The binder covers a mostly helical surface of its target, a HEAT repeat domain-containing protein from Clostridiaceae, along with parts of the adjoining loops. The sequence shown may be a single domain of that protein.

Target: MAKERSPQSDLNKNLESMLSNAKLRHFVRWFTDGQDESKWEQLSNNYFNNISLDKARELYLEKKDVQDAILYVTKFQKDLNLVKIYNSMMKKAMEGDTNAANWIIKFSESDFFDDKEDKLKKLTSRLKLNFEDNDNE

Starting nanobody: QVQLVESGGGLVQPGGSLRLSCAASGSIISDFDVGWYRQAPGEQRESVASMSTNGKTDYADSVKGRFTISRDNAKNTVALQMNSLKPEDTAVYYCHADKNEFWDFDHYWGQGTQVTVSS

Co-folded model of the target and the binder:
């Protein structure tokens, strides 16, 4: 079998070492993936003994290991999120939105594209395989 | 497709012991966080014991010192040793496996095994 790189494998190992209880990764995932409250009840039933969302926030957000994990995951997703923002602003700019066009011009002046590691090109290449068209046709 | 089958439940007197076993098929459980949950009639399911892929364990306060979770990766099994059983431990016990992946995850539940602690 051809060897595949797995950024998720490195992420999983790092989170396992950070968190005092492995099930806390499900709270970290929920938190960093938009905090969709409609999904909390099932998540809590599966992993958190049906505690309420308010109770979970009280219990887990004060924990240093959870805070560190949230920050770690957020940093891990940073470049992908910037690519998503870039693509959204480009779409608006092509539709004539001058604020979006100005944003694109200013972003192009940043060092994001000048990084020796071409992070945007790598992420764009991966993203085109999983890209969802917001026009939904 | 992972399947989990529990065994070892039964009727036992207070102060007695039982050993629950969970046989996994369809995948190797060494990549999973494993655990035992229980549900008494009229109550919500609660976590009893868990073990991460790196061996870290966690126990409910009500069972600490009495219950021990273990796994045997070679036999692809998970066990729960239950000592000093009390009537309040009466419940259906479920085996749970949660794949250790952050972005996509699979989790699986067994069908459950009844444990009854009664004189």
């Amino acid at each position: 079998m051809a060897k595949e790189r797995s950024p998720q494998s490195d992420l999983n190992k790092n989170l396992e070492s950070m968190l005092s209880n492995a099930k806390l990764r499900h709270f970290v995932r929920w938190f960093t993936d938009g905090q969709d409250e409609s999904k909390w009840e099932q998540l809590s039933n599966n992993y958190f003994n049906n505690i309420s969302l308010d109770k979970a926030r009280e219990l887990y957000l004060e924990k240093k290991d959870v805070q560190d994990a949230i920050l770690y995951v957020t940093k891990f997703q940073k470049d992908l999120n910037l690519v998503k923002i870039y693509n959204s602003m480009m779409k608006k700019a092509m539709e004539g939105d001058t604020n979006a066009a100005n944003w694109i011009i200013k972003f192009s002046e940043s060092d994001f594209f000048d990084d020796k590691e071409d992070k945007l090109k790598k992420l764009t290449s991966r993203l085109k395989l999983n890209f969802e068209d917001n026009d939904n046709e | 497709q992972v399947q989990l089958v529990e065994s070892g439940g039964g009727l036992v007197q207070p102060g007695g012991s039982l050993r629950l076993s969970c046989a996994a098929s369809g995948s190797i459980i060494s990549d999973f966080d494993v655990g035992w949950y229980r549900q008494a009639p009229g109550e919500q399911r609660e976590s009893v014991a868990s073990m991460s892929t790196n061996g870290k364990t966690d126990y409910a306060d009500s069972v600490k010192g009495r219950f021990t979770i273990s796994r045997d990766n070679a036999k692809n099994t998970v066990a729960l040793q239950m000592n000093s059983l009390k009537p309040e431990d009466t419940a259906v016990y479920y085996c749970h496996a949660d794949k250790n992946e952050f972005w996509d995850f699979d989790h699986y539940w067994g069908q459950g095994t009844q444990v009854t602690v009664s004189s």

Numbering runs sequentially along each chain and follows no antibody scheme. All structures and effects here are computed, and none has been measured in an experiment. Each variant is built on the running best, initially the starting nanobody, and compared with it. Substituted residues always belong to the binder, and the residues they touch belong to the target.

## Positions 52 and 105

Ser52 in CDR2 grazes the target's Glu16 and Ala22, while Phe105 in CDR3 rests against Arg29. What happens with Ser52 to Ala and Phe105 to Gly?

The variant comes out ahead in the prediction and becomes the running best. Ala52 keeps the same light touch, and Gly105 makes no lasting contact. The binder's Tyr37 trades a hydrogen bond with the Asn46 backbone for one with Lys23, and its Asp98 loses one with Tyr47. The ring at 105 appears dispensable, but the contacts do not explain the gain.

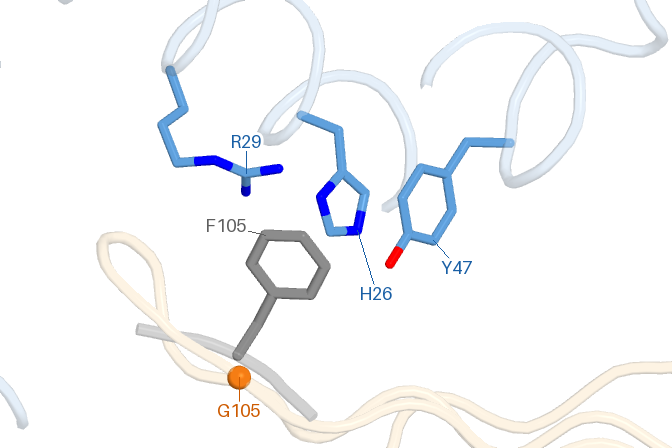
Phe105 to Gly near the target's His26, Arg29 and Tyr47, with the old side chain gray, the new one orange and target residues blue. The close-ups each come from a single predicted structure, whose polar contacts are dashed; only those that persist from model to model count as bonds in the text.

## Positions 99 and 107

In CDR3, Lys99 hydrogen-bonds to Arg25 through its backbone, and His107 lies against Asn46 and Tyr47. How do Lys99 to Leu and His107 to Asp fare?

Together they are predicted to be deleterious. Leu99 keeps the backbone bond and the binder's Tyr37 regains its bond to Asn46, but Asp107 hardly reaches its neighbors. Losing the histidine ring's packing is a plausible cost.

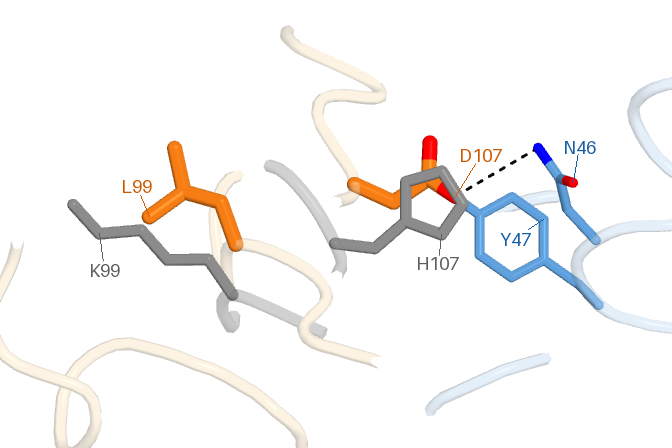
His107 to Asp and Lys99 to Leu, with the target's Asn46 and Tyr47.

## Positions 33 and 101

Asp33 in CDR1 forms a salt bridge with Arg25 but also sits near the like-charged Glu16. Glu101 in CDR3 brushes Gln8, Asn12 and Arg25. What follows from Asp33 to Trp with Glu101 to Gln?

This variant is predicted to bind far worse, and no reliable binding arrangement emerges. Tryptophan may be too bulky for the space at 33, although the two substitutions cannot be judged separately.

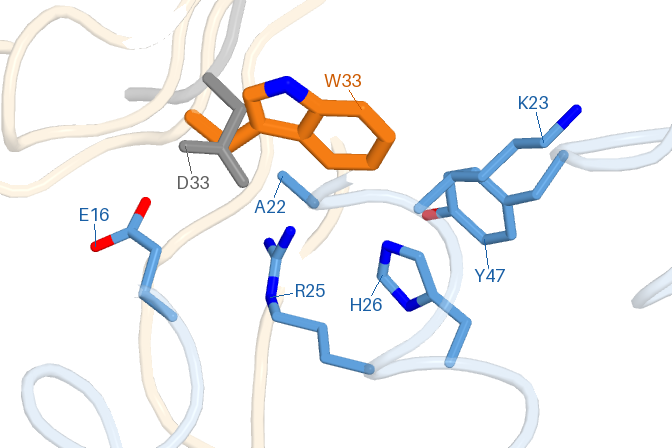
Asp33 to Trp among the target's Glu16, Ala22, Lys23, Arg25, His26 and Tyr47.

## Positions 101 and 102

Beside the lightly engaged Glu101, Phe102 nestles among Leu11, Leu15, Arg25, Val28, Arg29 and Val73, and its backbone hydrogen-bonds to Asn12 and Arg29. What do Glu101 to Leu and Phe102 to Trp do here?

The pair is computed to be highly unfavorable, leaving the nanobody's placement uncertain. The larger indole probably overfills a hydrophobic pocket that suits a phenyl ring, though Leu101 may contribute.

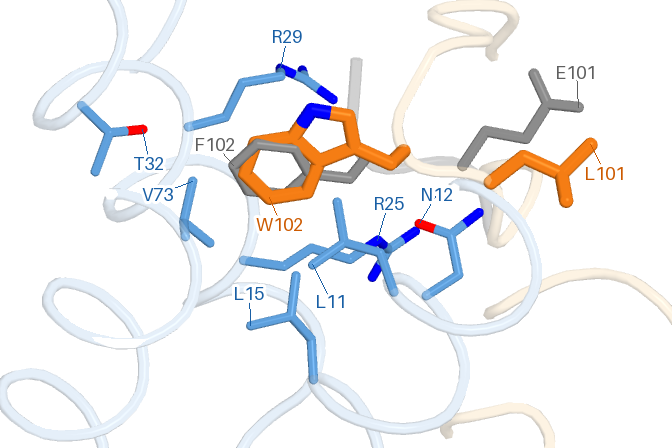
Phe102 to Trp and Glu101 to Leu, with the target's Leu11, Asn12, Leu15, Arg25, Arg29, Thr32 and Val73.

## Positions 98 and 101

Asp98 in CDR3 makes a salt bridge with Arg25, hydrogen-bonds to His26 and leans on Tyr47, while Glu101 stays at the margin. How does the interface respond to Asp98 to Asn and Glu101 to Asp?

It falls far behind in the prediction, with no dependable model of the complex. Asparagine keeps aspartate's shape but drops its charge, so the missing salt bridge is the likelier cause.

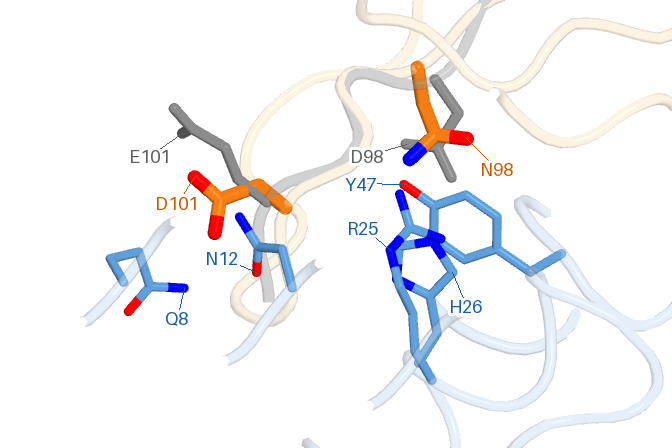
Asp98 to Asn and Glu101 to Asp, overlaid on the earlier design's pose, with the target's Gln8, Asn12, Arg25, His26 and Tyr47.

## Positions 33 and 101 again

Asp33 still lies between the attraction of Arg25 and the repulsion of Glu16, and Glu101 still makes only glancing contact. What about Asp33 to Val with Glu101 to Arg?

These substitutions are predicted to be beneficial, and both enter the running best. Val33 settles against Ala22, while Arg101 only skims Asn12 and Arg25. In CDR2, Thr53 gains packing on Glu16 and Lys56 on Ser20, although the binder's bonds to Lys23 and its Trp103 contact with Gln8 disappear. Removing negative charge near Glu16 may outweigh the lost salt bridge, but neither substitution can take the credit alone.

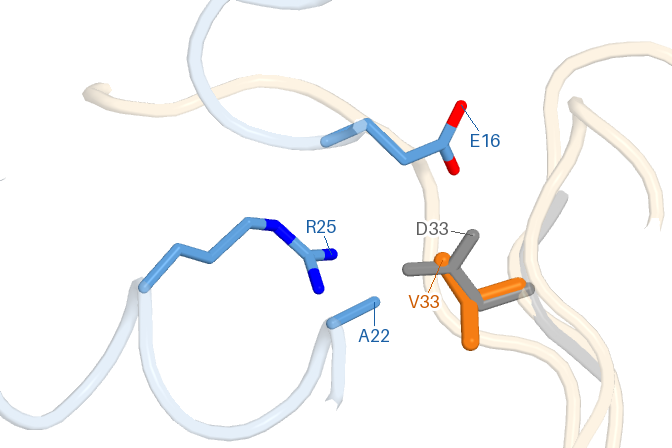
Asp33 to Val beside the target's Glu16, Ala22 and Arg25.

## Position 96

His96, at the base of CDR3, packs against the target's Tyr47. What is the effect of His96 to Tyr?

This single substitution is predicted to be severely damaging. Tyr96 holds no stable contact with the target, and the binder's His107 comes away from Asn46. The longer ring seems unable to take histidine's place and may disturb its neighbor too.

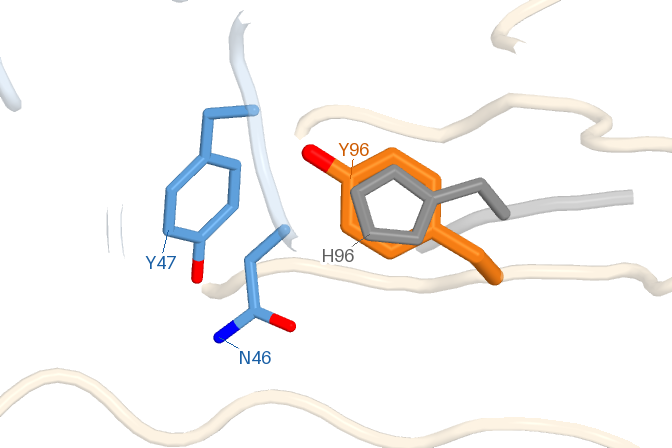
His96 to Tyr near the target's Asn46 and Tyr47.

## Positions 56 and 102

Lys56 hydrogen-bonds to the backbone of Glu16, Ser17 and Leu19 and lies along Ser20, while Phe102 occupies its pocket. Where do Lys56 to Val and Phe102 to Ser leave the design?

It comes out far behind in the prediction and has no convincing docked position. Valine lacks an amine to offer backbone carbonyls, and serine would leave the pocket largely empty. Either loss could be responsible.

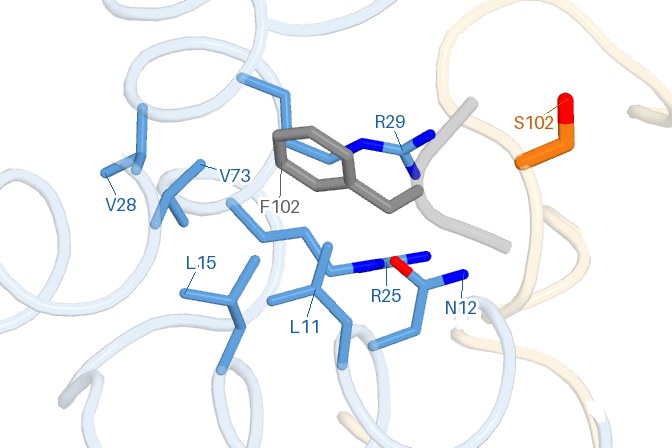
Phe102 to Ser among the target's Leu11, Asn12, Leu15, Arg25, Val28, Arg29 and Val73.

## Position 53

Thr53 packs against the target's Glu16 and hydrogen-bonds to it through both backbone and side chain. What does Thr53 to Lys bring?

The variant is predicted to bind much worse, and its orientation on the target becomes doubtful. Although lysine is opposite in charge to glutamate, its long chain probably cannot reproduce the close fit of threonine's hydroxyl.

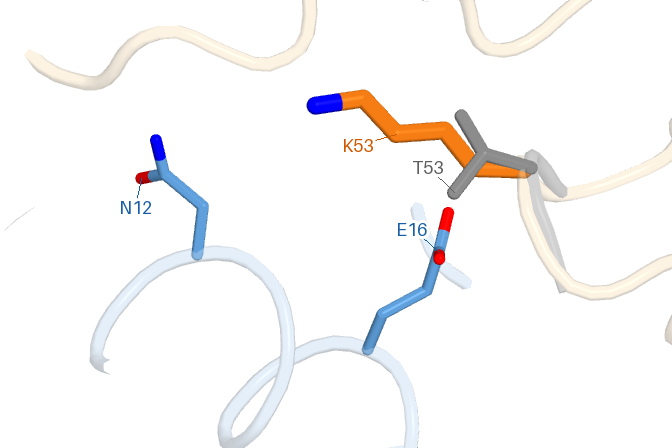
Thr53 to Lys, overlaid on the earlier design's pose, with the target's Asn12 and Glu16.

## Position 102

Phe102 sits in the pocket lined by Leu11, Leu15, Val28 and Val73. How does Phe102 to Tyr compare?

Adding that hydroxyl is computed to be strongly unfavorable, and no trustworthy complex results. It would probably crowd the pocket or be buried without a partner. Together with the tryptophan and serine variants, this suggests a site selective for both size and hydrophobicity.

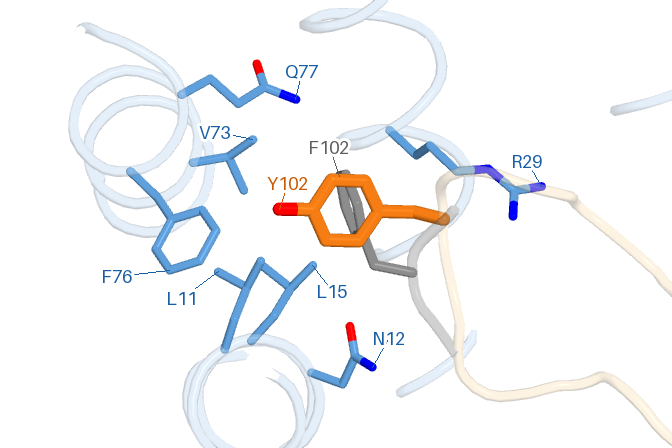
Phe102 to Tyr with the target's Leu11, Asn12, Leu15, Arg29, Val73, Phe76 and Gln77.

## Positions 98 and 101 again

Asp98 pairs with Arg25 and hydrogen-bonds to His26, whereas Arg101 just grazes Asn12 and Arg25. What comes of Asp98 to Leu and Arg101 to Lys?

The combination is predicted to be highly deleterious, with no clear way of sitting on the target. Lysine preserves the charge at 101, so suspicion falls on leucine, which can make neither of aspartate's polar interactions.

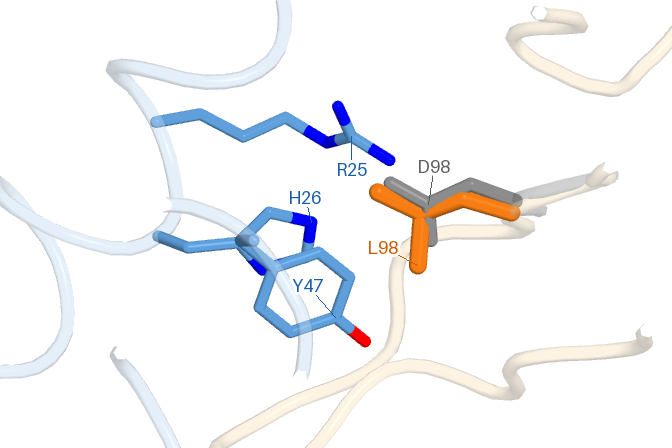
Asp98 to Leu, overlaid on the earlier design's pose, with the target's Arg25, His26 and Tyr47.

## Positions 52 and 107

Ala52 now packs against Glu16, and His107 against Asn46 and Tyr47. Which way do Ala52 to Gly and His107 to Asp move the design?

It comes out behind in the prediction. Gly52 retains only faint contact, and Asp107 replaces ring packing with a hydrogen bond to Tyr47. The binder gains bonds to Lys23 and Glu16, but its Arg45, Asn54 and Lys56 each lose a contact. The new hydrogen bonds apparently fail to repay the looser packing.

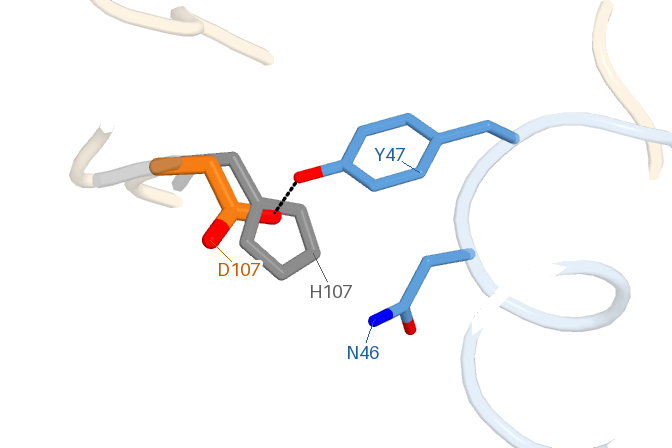
His107 to Asp beside the target's Asn46 and Tyr47.

## Positions 54 and 98

Asn54 in CDR2 rests on Glu16 and bonds to it through the backbone, while Asp98 holds Arg25 and His26. What do Asn54 to Thr and Asp98 to Gln produce?

Predicted binding is far worse, and the modelled arrangement is unreliable. Thr54 may share the blame, but every variant that removes the charge at 98 behaves this way, which points to the salt bridge.

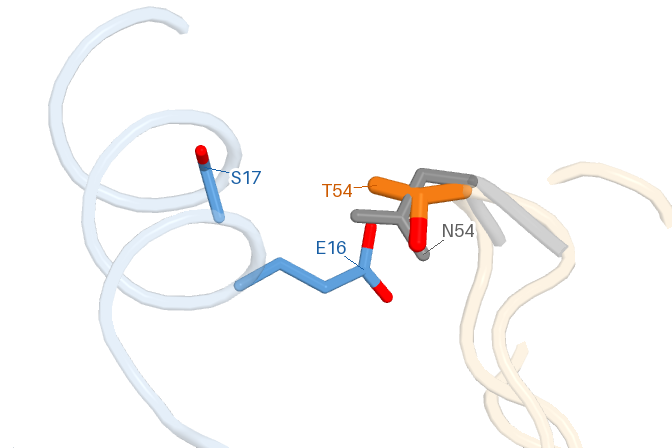
Asn54 to Thr, overlaid on the earlier design's pose, with the target's Glu16 and Ser17.

## Position 99

Lys99 engages the target's Arg25 only through its backbone. What does Lys99 to Leu do by itself?

It is predicted to be advantageous and joins the running best. Leu99 keeps the same backbone bond, so the contacts do not account for the improvement. The result suggests that His107 to Asp caused the setback when the two were paired.

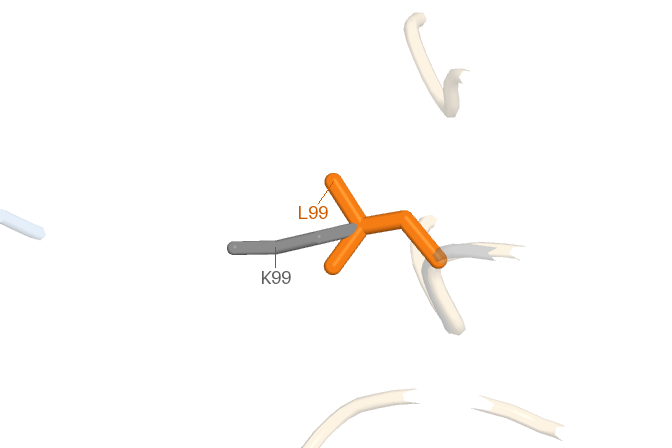
Lys99 to Leu, with no target residue close enough to be drawn.

## Positions 52 and 100

Ala52 lies against Glu16, and the backbone of Asn100 in CDR3 hydrogen-bonds to Asn12. How are Ala52 to Lys and Asn100 to His received?

They are computed to be very unfavorable, and the nanobody finds no well-defined position. Lysine may not fit where a methyl group already meets the target, though histidine could also disturb the CDR3 loop.

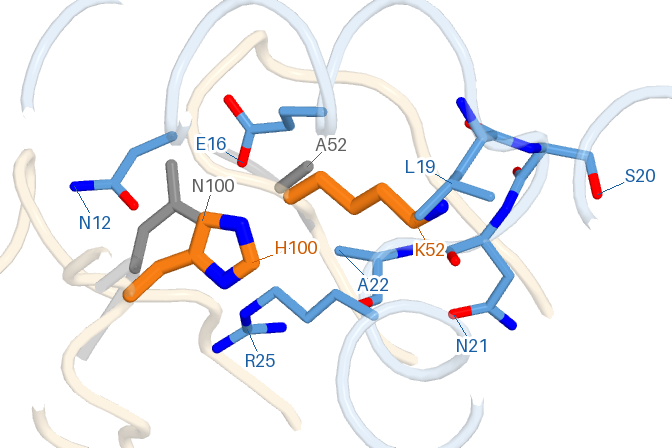
Asn100 to His and Ala52 to Lys, overlaid on the earlier design's pose, with the target's Asn12, Glu16, Leu19, Ser20, Asn21, Ala22 and Arg25.

## Positions 54 and 56

Asn54 contacts Glu16, while Lys56 reaches the backbone of Glu16, Ser17 and Leu19 and packs on Ser20. What results from Asn54 to Thr and Lys56 to Pro?

The variant is predicted to bind worse. Thr54 keeps the backbone bond and swaps packing for a side-chain hydrogen bond to Glu16, but Pro56 has no persistent contact. Losing the lysine's hold on the target backbone is the likely cost.

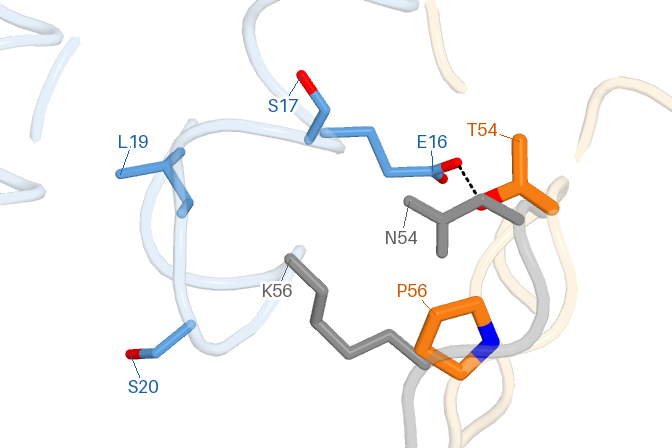
Lys56 to Pro and Asn54 to Thr, with the target's Glu16, Ser17, Leu19 and Ser20.

## What the predictions favor

The overall best design carries Asp33 to Val, Ser52 to Ala, Lys99 to Leu, Glu101 to Arg and Phe105 to Gly. It comes out far ahead of the starting nanobody in the prediction, though its modelled interface is only moderately certain.

Final nanobody: QVQLVESGGGLVQPGGSLRLSCAASGSIISDFVVGWYRQAPGEQRESVASMATNGKTDYADSVKGRFTISRDNAKNTVALQMNSLKPEDTAVYYCHADLNRFWDGDHYWGQGTQVTVSS

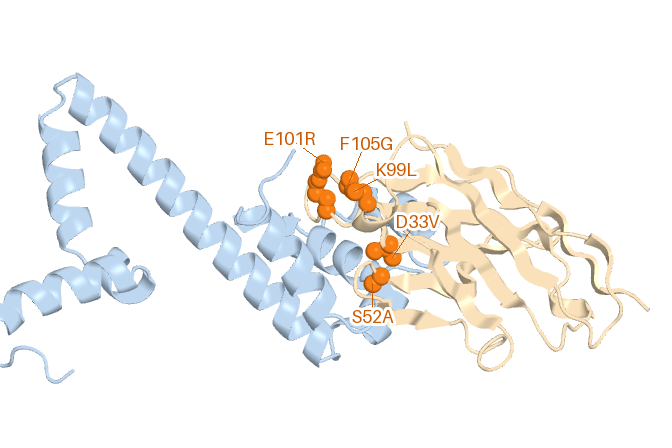
The final complex, with the target pale blue, the binder pale orange and side chains that differ from the start as orange spheres.

The predictions favor phenylalanine at binder position 102, in the pocket formed by the target's Leu11, Leu15, Val28 and Val73. They also favor aspartate at 98, facing Arg25 and His26, although that position only ever changes alongside another. Around the target's Glu16, the preferred binder residues are a small alanine at 52, a hydrogen-bonding threonine at 53 and a lysine at 56 that reaches the backbone. Histidines at 96 and 107 suit the target's Tyr47, and a compact, uncharged valine at 33 suits Ala22.

The substitutions to avoid are those that resize or add polarity to the ring at 102, neutralize 98, put tyrosine at 96 or aspartate at 107, or remove the amine at 56. Lysine at 53 is disfavored, as probably are bulky side chains at 33 and 52.